# Designing a minibinder for a MarR family regulator

Our target is a MarR family transcriptional regulator from an unclassified Limnohabitans.

Target sequence: MIADQHKIMARLVELSHWEWANLPLLKTVVGRHVYFSIVHDAIFHASGPTDRSLKQVLNHPEYTDRAVRMKLREMEDEGLITRVYNEKDKRARQIVPTAKLLDLMAKHAENTQKMLEKDFIILERQS

Starting binder: MSEEDAFELRLLSPSGLLELKSSAKPFVDDDGDEKVEITITIVDKDGDTYRKTVVFDDPNPERARKLMFIAAASMLREVLARLA

Computed backbone of the complex, before any changes:
Amino acid sequence: MIADQHKIMARLVELSHWEWANLPLLKTVVGRHVYFSIVHDAIFHASGPTDRSLKQVLNHPEYTDRAVRMKLREMEDEGLITRVYNEKDKRARQIVPTAKLLDLMAKHAENTQKMLEKDFIILERQS
Amino acid sequence: MSEEDAFELRLLSPSGLLELKSSAKPFVDDDGDEKVEITITIVDKDGDTYRKTVVFDDPNPERARKLMFIAAASMLREVLARLA
């Protein structure tokens, strides 16, 4: 019973080591927060469509606005995100992943799948 | 496309103690933008459920299916941390 939970936890630690080694953005706590906030905001919050606006990324109690803004600038400079003018709110900018970041997310997803397949039986149902 | 789930991805632990199930639903938001809503559910052996929903701007079904693994791992980390 508890053995499955410990095995899964150990696998997730192994995934974290892979993330650390292969996704430089995820080497810092702030980088990890920004990454998951930008691309998977709703994962850590209750349901519903999310607005990936700058305000929502900055609204986190564990990190200063300055630290988050510095990380966003670094990501923008590295070509991982762009800022898009929002037609409904001309003063709000949306943070949009570029193709480069989407490719990194695909690599992340592929390796996550590989790790989970070691401990889970994957059943896929289509149409 | 159906207004129900477009596809379903299920993960089962080797002992059957944890089951992870995910689904993806394309929709159009209030601004007319195409999006994919992904719902991930973990059910433990006692039937207790843990659910989280995420929304992607990328309606590509293949990419959405791959991203479900990132969301699944994140949710597993969150659920297991709460049980610890």

Every structure and binding outcome we discuss is computed, and none has been measured.

## L12I+F69Q+I70L

Our first mutant, L12I+F69Q+I70L, comes out far behind the starting design in the prediction, with no reliable placement on the target. In the starting binder, strand residue Leu12 only grazes the target, while helix residue Phe69 rests against target Thr112, Gln113 and Ile122, and Ile70 against His40, His108 and Ala109. Disturbing this helix face may be costly, though we cannot yet separate the substitutions. The starting design remains our reference, the best so far.

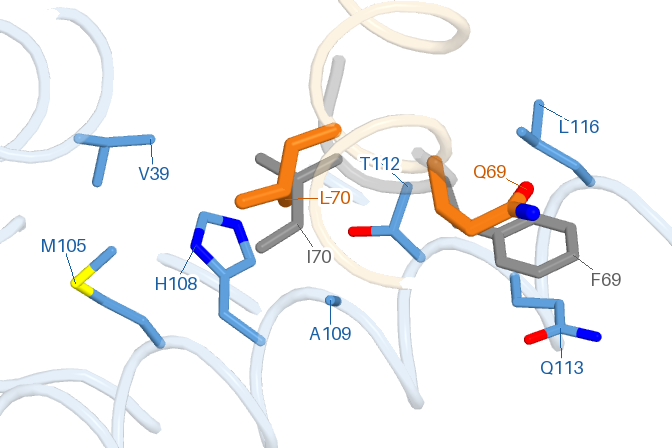
I70L and F69Q near target Met105, His108, Ala109, Thr112 and Gln113, with old side chains gray, new ones orange and target residues blue. These views use one predicted model apiece and draw its polar contacts as dashes; a bond that most other predictions lack is treated as absent in the text.

## L12I

L12I alone is level with the reference by the score, so we leave it. Binder Ile12 gains a backbone hydrogen bond with target Ile121, to no evident benefit. The previous failure therefore probably involves the helix substitutions.

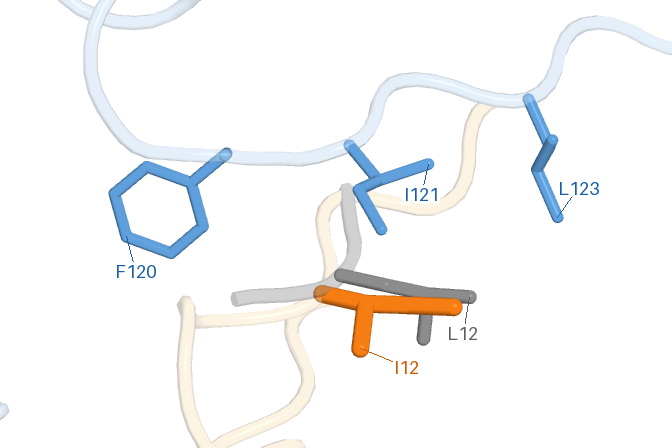
L12I beside target Phe120, Ile121 and Leu123.

## E8A

The prediction also finds little difference for E8A, and the reference stands. Glu8, on the binder's first strand, only brushes target Leu123, Glu124 and Arg125, and alanine makes no lasting contact. The acidic side chain seems dispensable here.

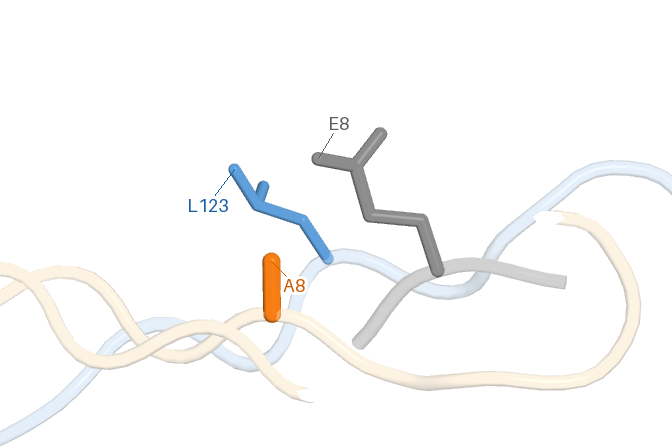
E8A near target Leu123, with the old binder laid onto the new pose.

## L9I+D33N

L9I+D33N is superior by the score and becomes the reference. On the first strand, binder residue 9 trades target Ile122 for Glu124, and binder Asp5 and Ala6 gain backbone hydrogen bonds to target Ser127. Residue 33, on the third strand, has no steady target contact in either form. Isoleucine favors strands and may improve the pairing, but neither substitution is tested alone.

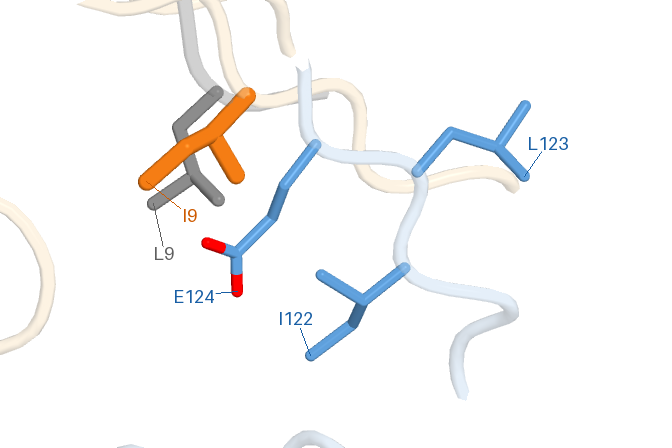
L9I beside target Ile122, Leu123 and Glu124.

## P61L

With P61L, the design comes out ahead in the prediction, and we carry it forward. Neither side chain at this binder helix position holds a target contact, and binder Asp5 loses its bond to target Ser127, so the contacts do not explain the gain. Replacing proline might steady the helix.

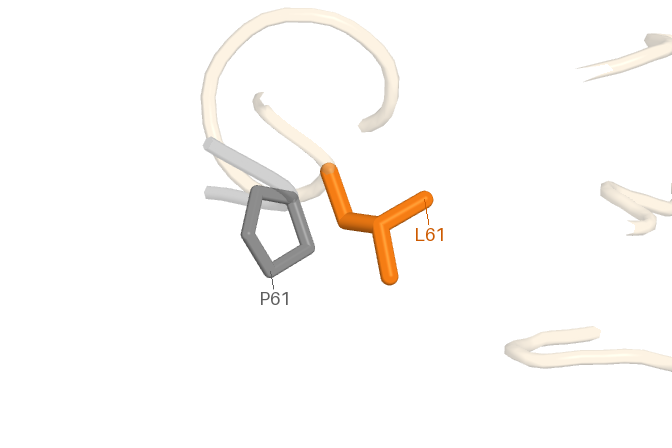
P61L, with no target residue close enough to draw.

## L67E

L67E ties with the reference by the score and is not kept. Binder Leu67, on the helix, lies against target Met105; glutamate instead hydrogen-bonds to His40 and meets Phe44. The new polar contact may offset the lost hydrophobic one.

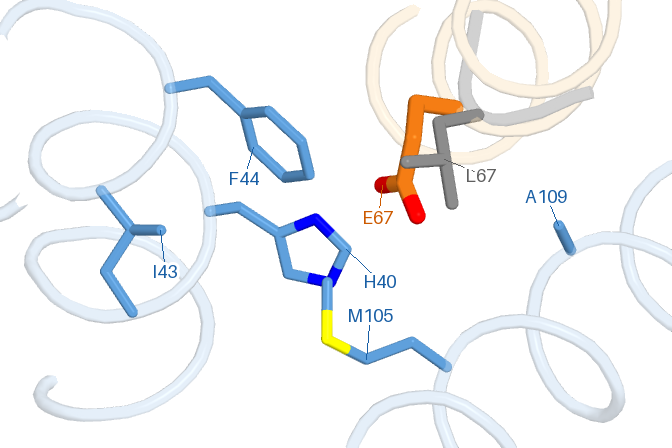
L67E among target His40, Phe44 and Met105.

## F69L+A73I+R77K

F69L+A73I+R77K is far inferior by the score, and we drop it. No dependable complex emerges. In the reference helix, binder Phe69 contacts the target around Gln113, and Ala73 sits lightly by target Leu12, Leu15 and Thr112. Binder Arg77 touches target Leu12, hydrogen-bonds to Ser16 and forms a salt bridge with Glu19, despite nearby Arg32. Lysine may not reproduce that network, isoleucine may crowd the helix face, or the lost ring may matter.

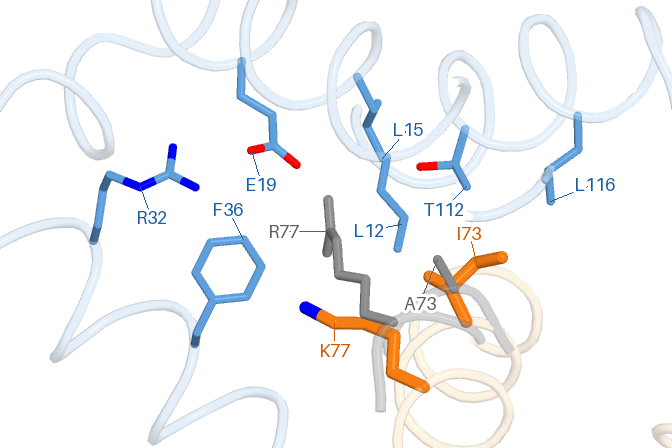
R77K and A73I near target Leu12, Leu15, Glu19, Arg32 and Thr112.

## L17S+K45R+K66N

Next, L17S+K45R+K66N comes out ahead in the prediction, giving us a new reference. Binder loop residues Leu17 and Lys45 have no steady target contacts beforehand. Now Ser17 hydrogen-bonds to target Asp4 and touches Ile2 and Gln5, while Arg45 also reaches Ile2. On the binder helix, Asn66 settles against target Ala106 and Ala109, where lysine only skimmed Ala109, and Arg65 gains a hydrogen bond to target Gln113. Better engagement of the target's N-terminus plausibly helps, but the credit belongs to the set.

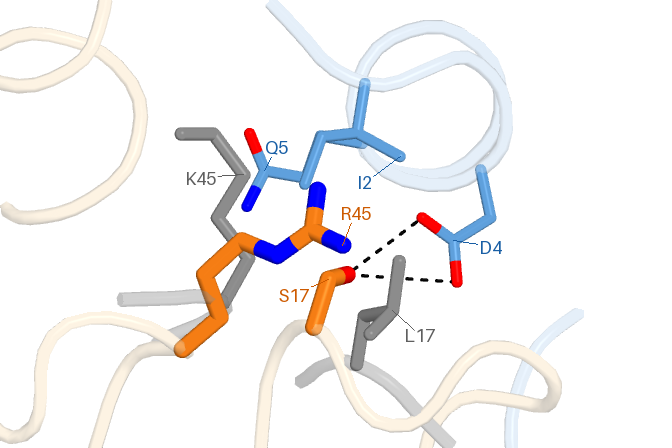
L17S and K45R beside target Ile2, Asp4 and Gln5.

## G16N

G16N leaves the prediction essentially unchanged, and we keep glycine. Either residue in this binder loop only grazes target Asp4. Its neighbors Ser15 and Ser17 nestle closer to Asp4, without apparent reward.

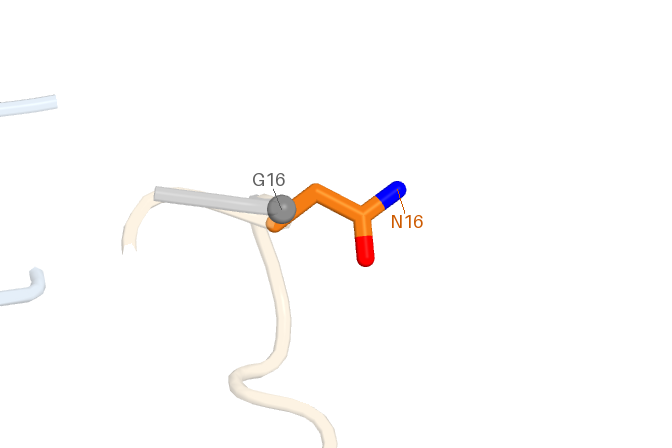
G16N, with no target residue near enough to be shown.

## L67I+F69S+A73G

The mutant L67I+F69S+A73G falls far behind in the prediction and is discarded. The binder shifts on the target, with its residue 67 moving from target Val39 to Ile43 and Phe44. Binder Ser69 touches target Ala109 and hydrogen-bonds to Gln113, where the phenyl ring lay, while Gly73, like alanine, makes only glancing contact. Losing the ring and introducing flexible glycine could both unsettle the helix.

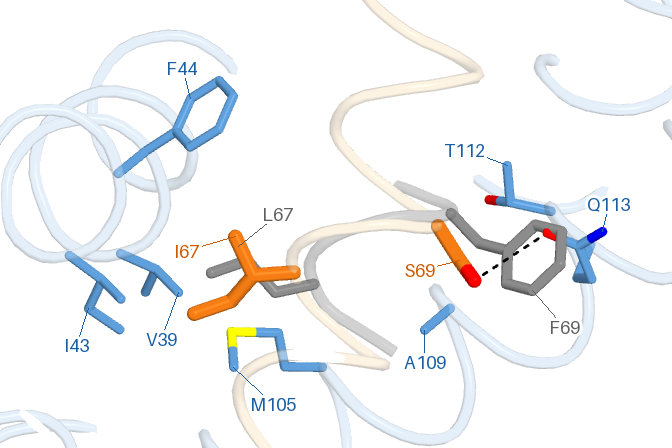
F69S and L67I near target Val39, Ile43, Phe44, Ala109 and Gln113.

## E8V

By the score, E8V is inferior, so Glu8 stays. Valine preserves this strand position's backbone hydrogen bond with target Arg125, although binder Met1 loses target Gln126 and binder Ile70 loses target Val39. Since alanine was tolerated earlier, lost charge alone is an unlikely cause, and the local contacts offer no clear answer.

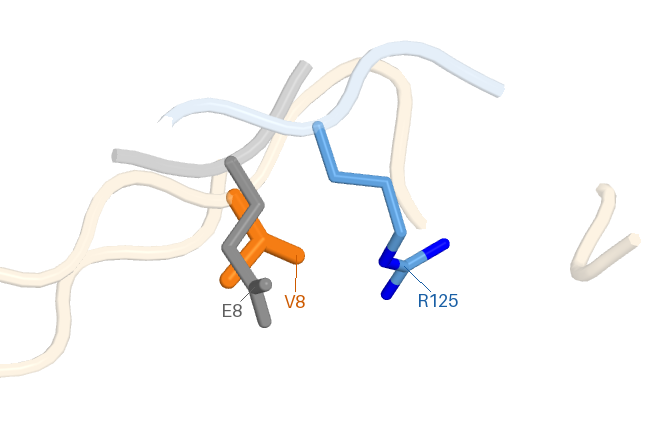
E8V beside target Arg125.

## N66Y

N66Y comes out behind in the prediction and is set aside. Binder Asn66 touches both target Ala106 and Ala109, whereas tyrosine keeps only Ala109, and binder Leu67 and Ile70 lose target Val39 and Met105, respectively. A bulky ring may fit poorly where these helices meet.

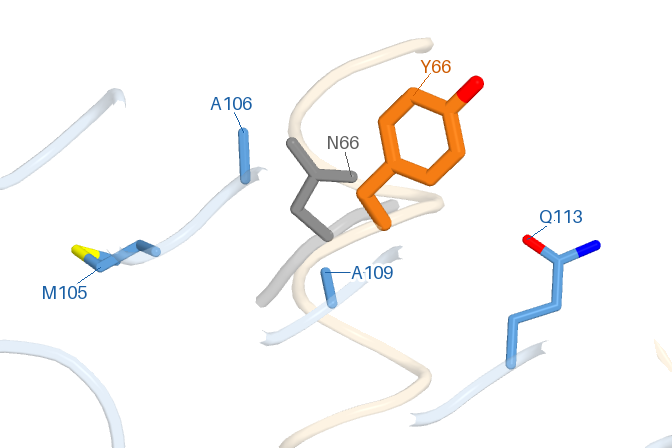
N66Y near target Met105, Ala106, Ala109 and Gln113.

## L67I

On its own, L67I matches the reference by the score and is not adopted. Binder Ile67 keeps leucine's contact with target Val39 and adds Met105. This suggests that the large loss with L67I+F69S+A73G involves F69S, A73G or both.

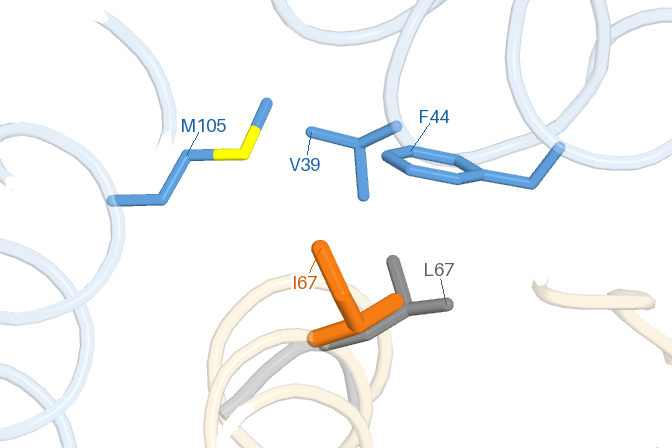
L67I among target Val39, Phe44 and Met105.

## L11Q+L18V

L11Q+L18V proves inferior by the score, and the reference holds. Binder Leu11, on the first strand, fits against target Leu116, Phe120 and Ile122; glutamine loses Leu116. On the second strand, binder Val18 engages target Gln5, Ile8 and Phe120, where leucine only brushed Gln5 and Ile8. A polar amide may suit this hydrophobic patch poorly, though valine could share the blame.

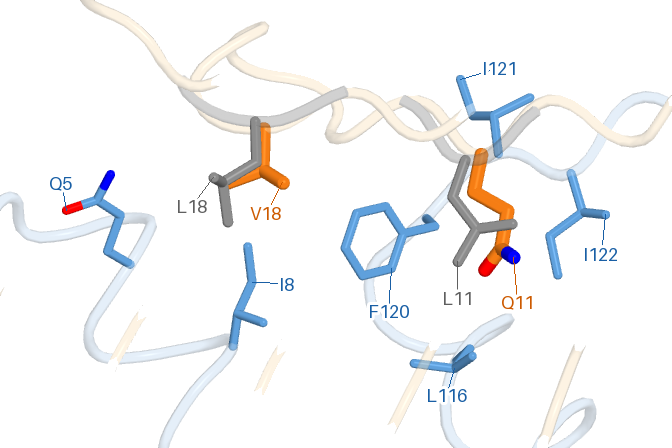
L11Q and L18V near target Gln5, Ile8, Leu116, Phe120 and Ile122.

## A6Q+L11F

The prediction puts A6Q+L11F behind, and we pass over it. Binder Gln6 retains the strand's backbone bond with target Ser127, and Phe11 touches the same target residues as leucine. However, binder Met1 and Asp5 lose target Ser127, and binder Leu12 loses target Leu123. Either larger side chain might disturb the strand, so a hydrophobic residue 11 seems to be no guarantee.

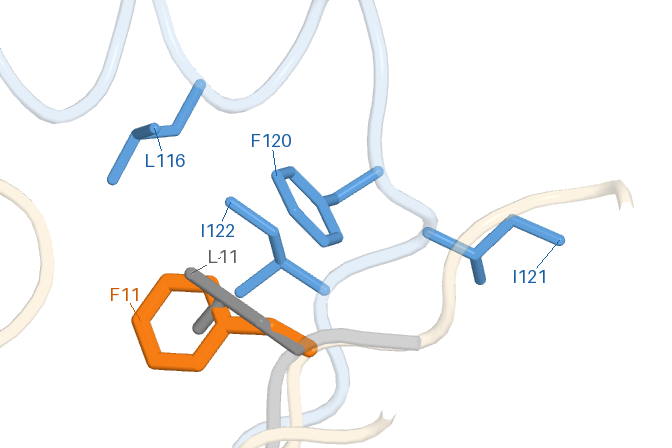
L11F against target Leu116, Phe120 and Ile122.

## L11D+L12A+L83I

For L11D+L12A+L83I, the result is far inferior by the score, and we keep none of it. Binder Asp11 holds only target Phe120. Binder Ala12 touches target Phe120 and Ile121, but lacks leucine's backbone bond to Ile121 and its contact with Leu123. Residue 83, near the binder helix's end, stays marginal. The pose shifts and the strands pair in a different register, perhaps because a charge is unwelcome in the hydrophobic patch, although Asp11 is not tested alone.

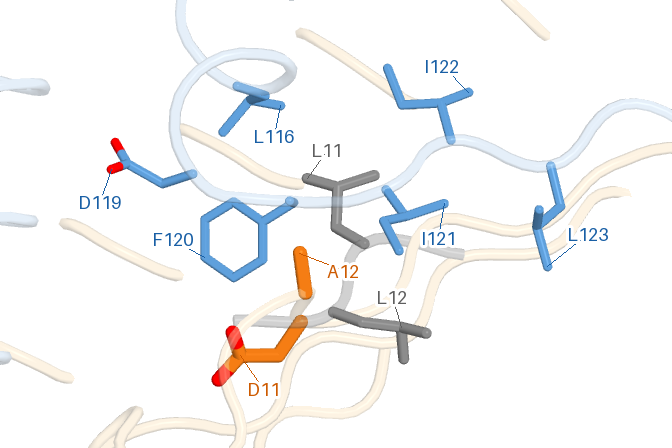
L12A and L11D near target Leu116, Phe120, Ile121, Ile122 and Leu123.

## R65Y

R65Y comes out far behind in the prediction, so arginine stays. From the binder helix, Arg65 hydrogen-bonds to target Gln113 and forms a salt bridge with Glu124. Tyrosine merely grazes Gln113, and binder Ile9 and Leu12 lose target Glu124 and Leu123, respectively. The long, positive side chain probably ties the target's helix and strand to the binder together.

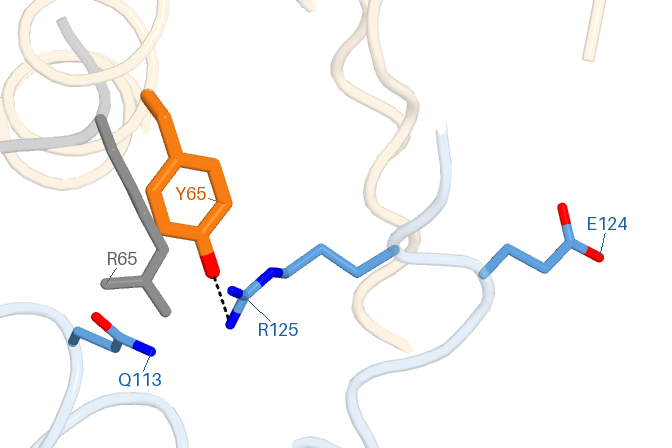
R65Y near target Gln113, Glu124 and Arg125.

## I9W+A71N+L83F

I9W+A71N+L83F is on a par with the reference by the score and is not retained. Binder Trp9 leaves target Glu124 for Gln113, Leu116 and Glu117, hydrogen-bonding to the last. On the binder helix, Asn71 bonds to the backbone of target Val39 and meets His40, which alanine only skimmed, while residue 83 remains peripheral. Binder Met1 loses the target's C-terminal residues, so gains and losses may cancel.

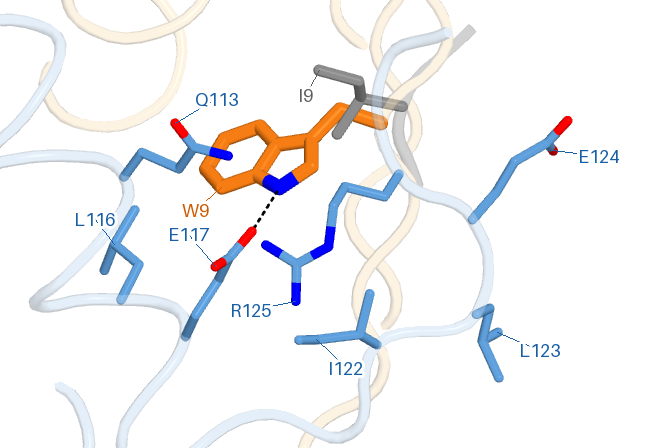
I9W near target Gln113, Leu116, Glu117 and Glu124.

## What the predictions favor

Our best design carries L9I+D33N, P61L and L17S+K45R+K66N. It is far superior to the start by the score, with a confidently modelled interface.

Final binder: MSEEDAFEIRLLSPSGSLELKSSAKPFVDDDGNEKVEITITIVDRDGDTYRKTVVFDDPNLERARNLMFIAAASMLREVLARLA

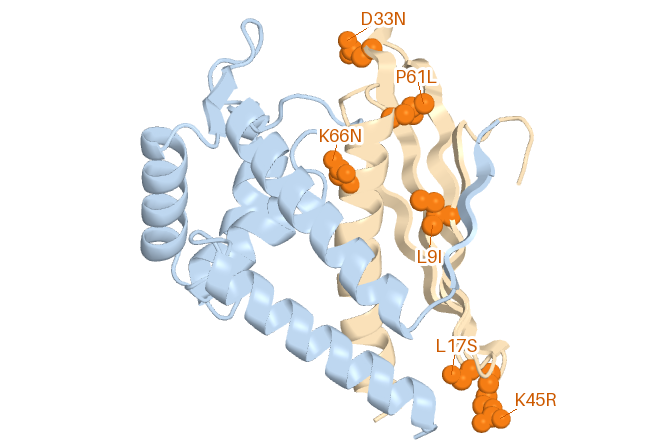
The final complex, with the target pale blue, the binder pale orange and side chains that differ from the start as orange spheres.

The predictions favor a binder strand, residues 6 to 12, whose backbone pairs with target Ile121 through Ser127, with leucine at binder position 11 against target Leu116, Phe120 and Ile122. In the adjoining binder loop, small polar serines at 13, 15 and 17 hydrogen-bond to target Asp4.

On the binder helix, the clearest preference is for Arg65, bridging target Gln113 and Glu124. A compact Asn66 suits target Ala106 and Ala109. The models also favor keeping binder Phe69, Ile70 and Ala73, along with Arg77 for target Ser16 and Glu19, although these are only changed in groups. Binder Leu76 and Leu80, never varied, cover target Phe120 and the Ile8–Met9 patch. Binder positions 16 and 67 tolerate the alternatives tried singly, and leucine is preferred to proline at 61.

In the binder, the predictions argue against tyrosine at 65 or 66, valine at 8 and, more tentatively, replacing Leu11 or remodelling the helix around Phe69.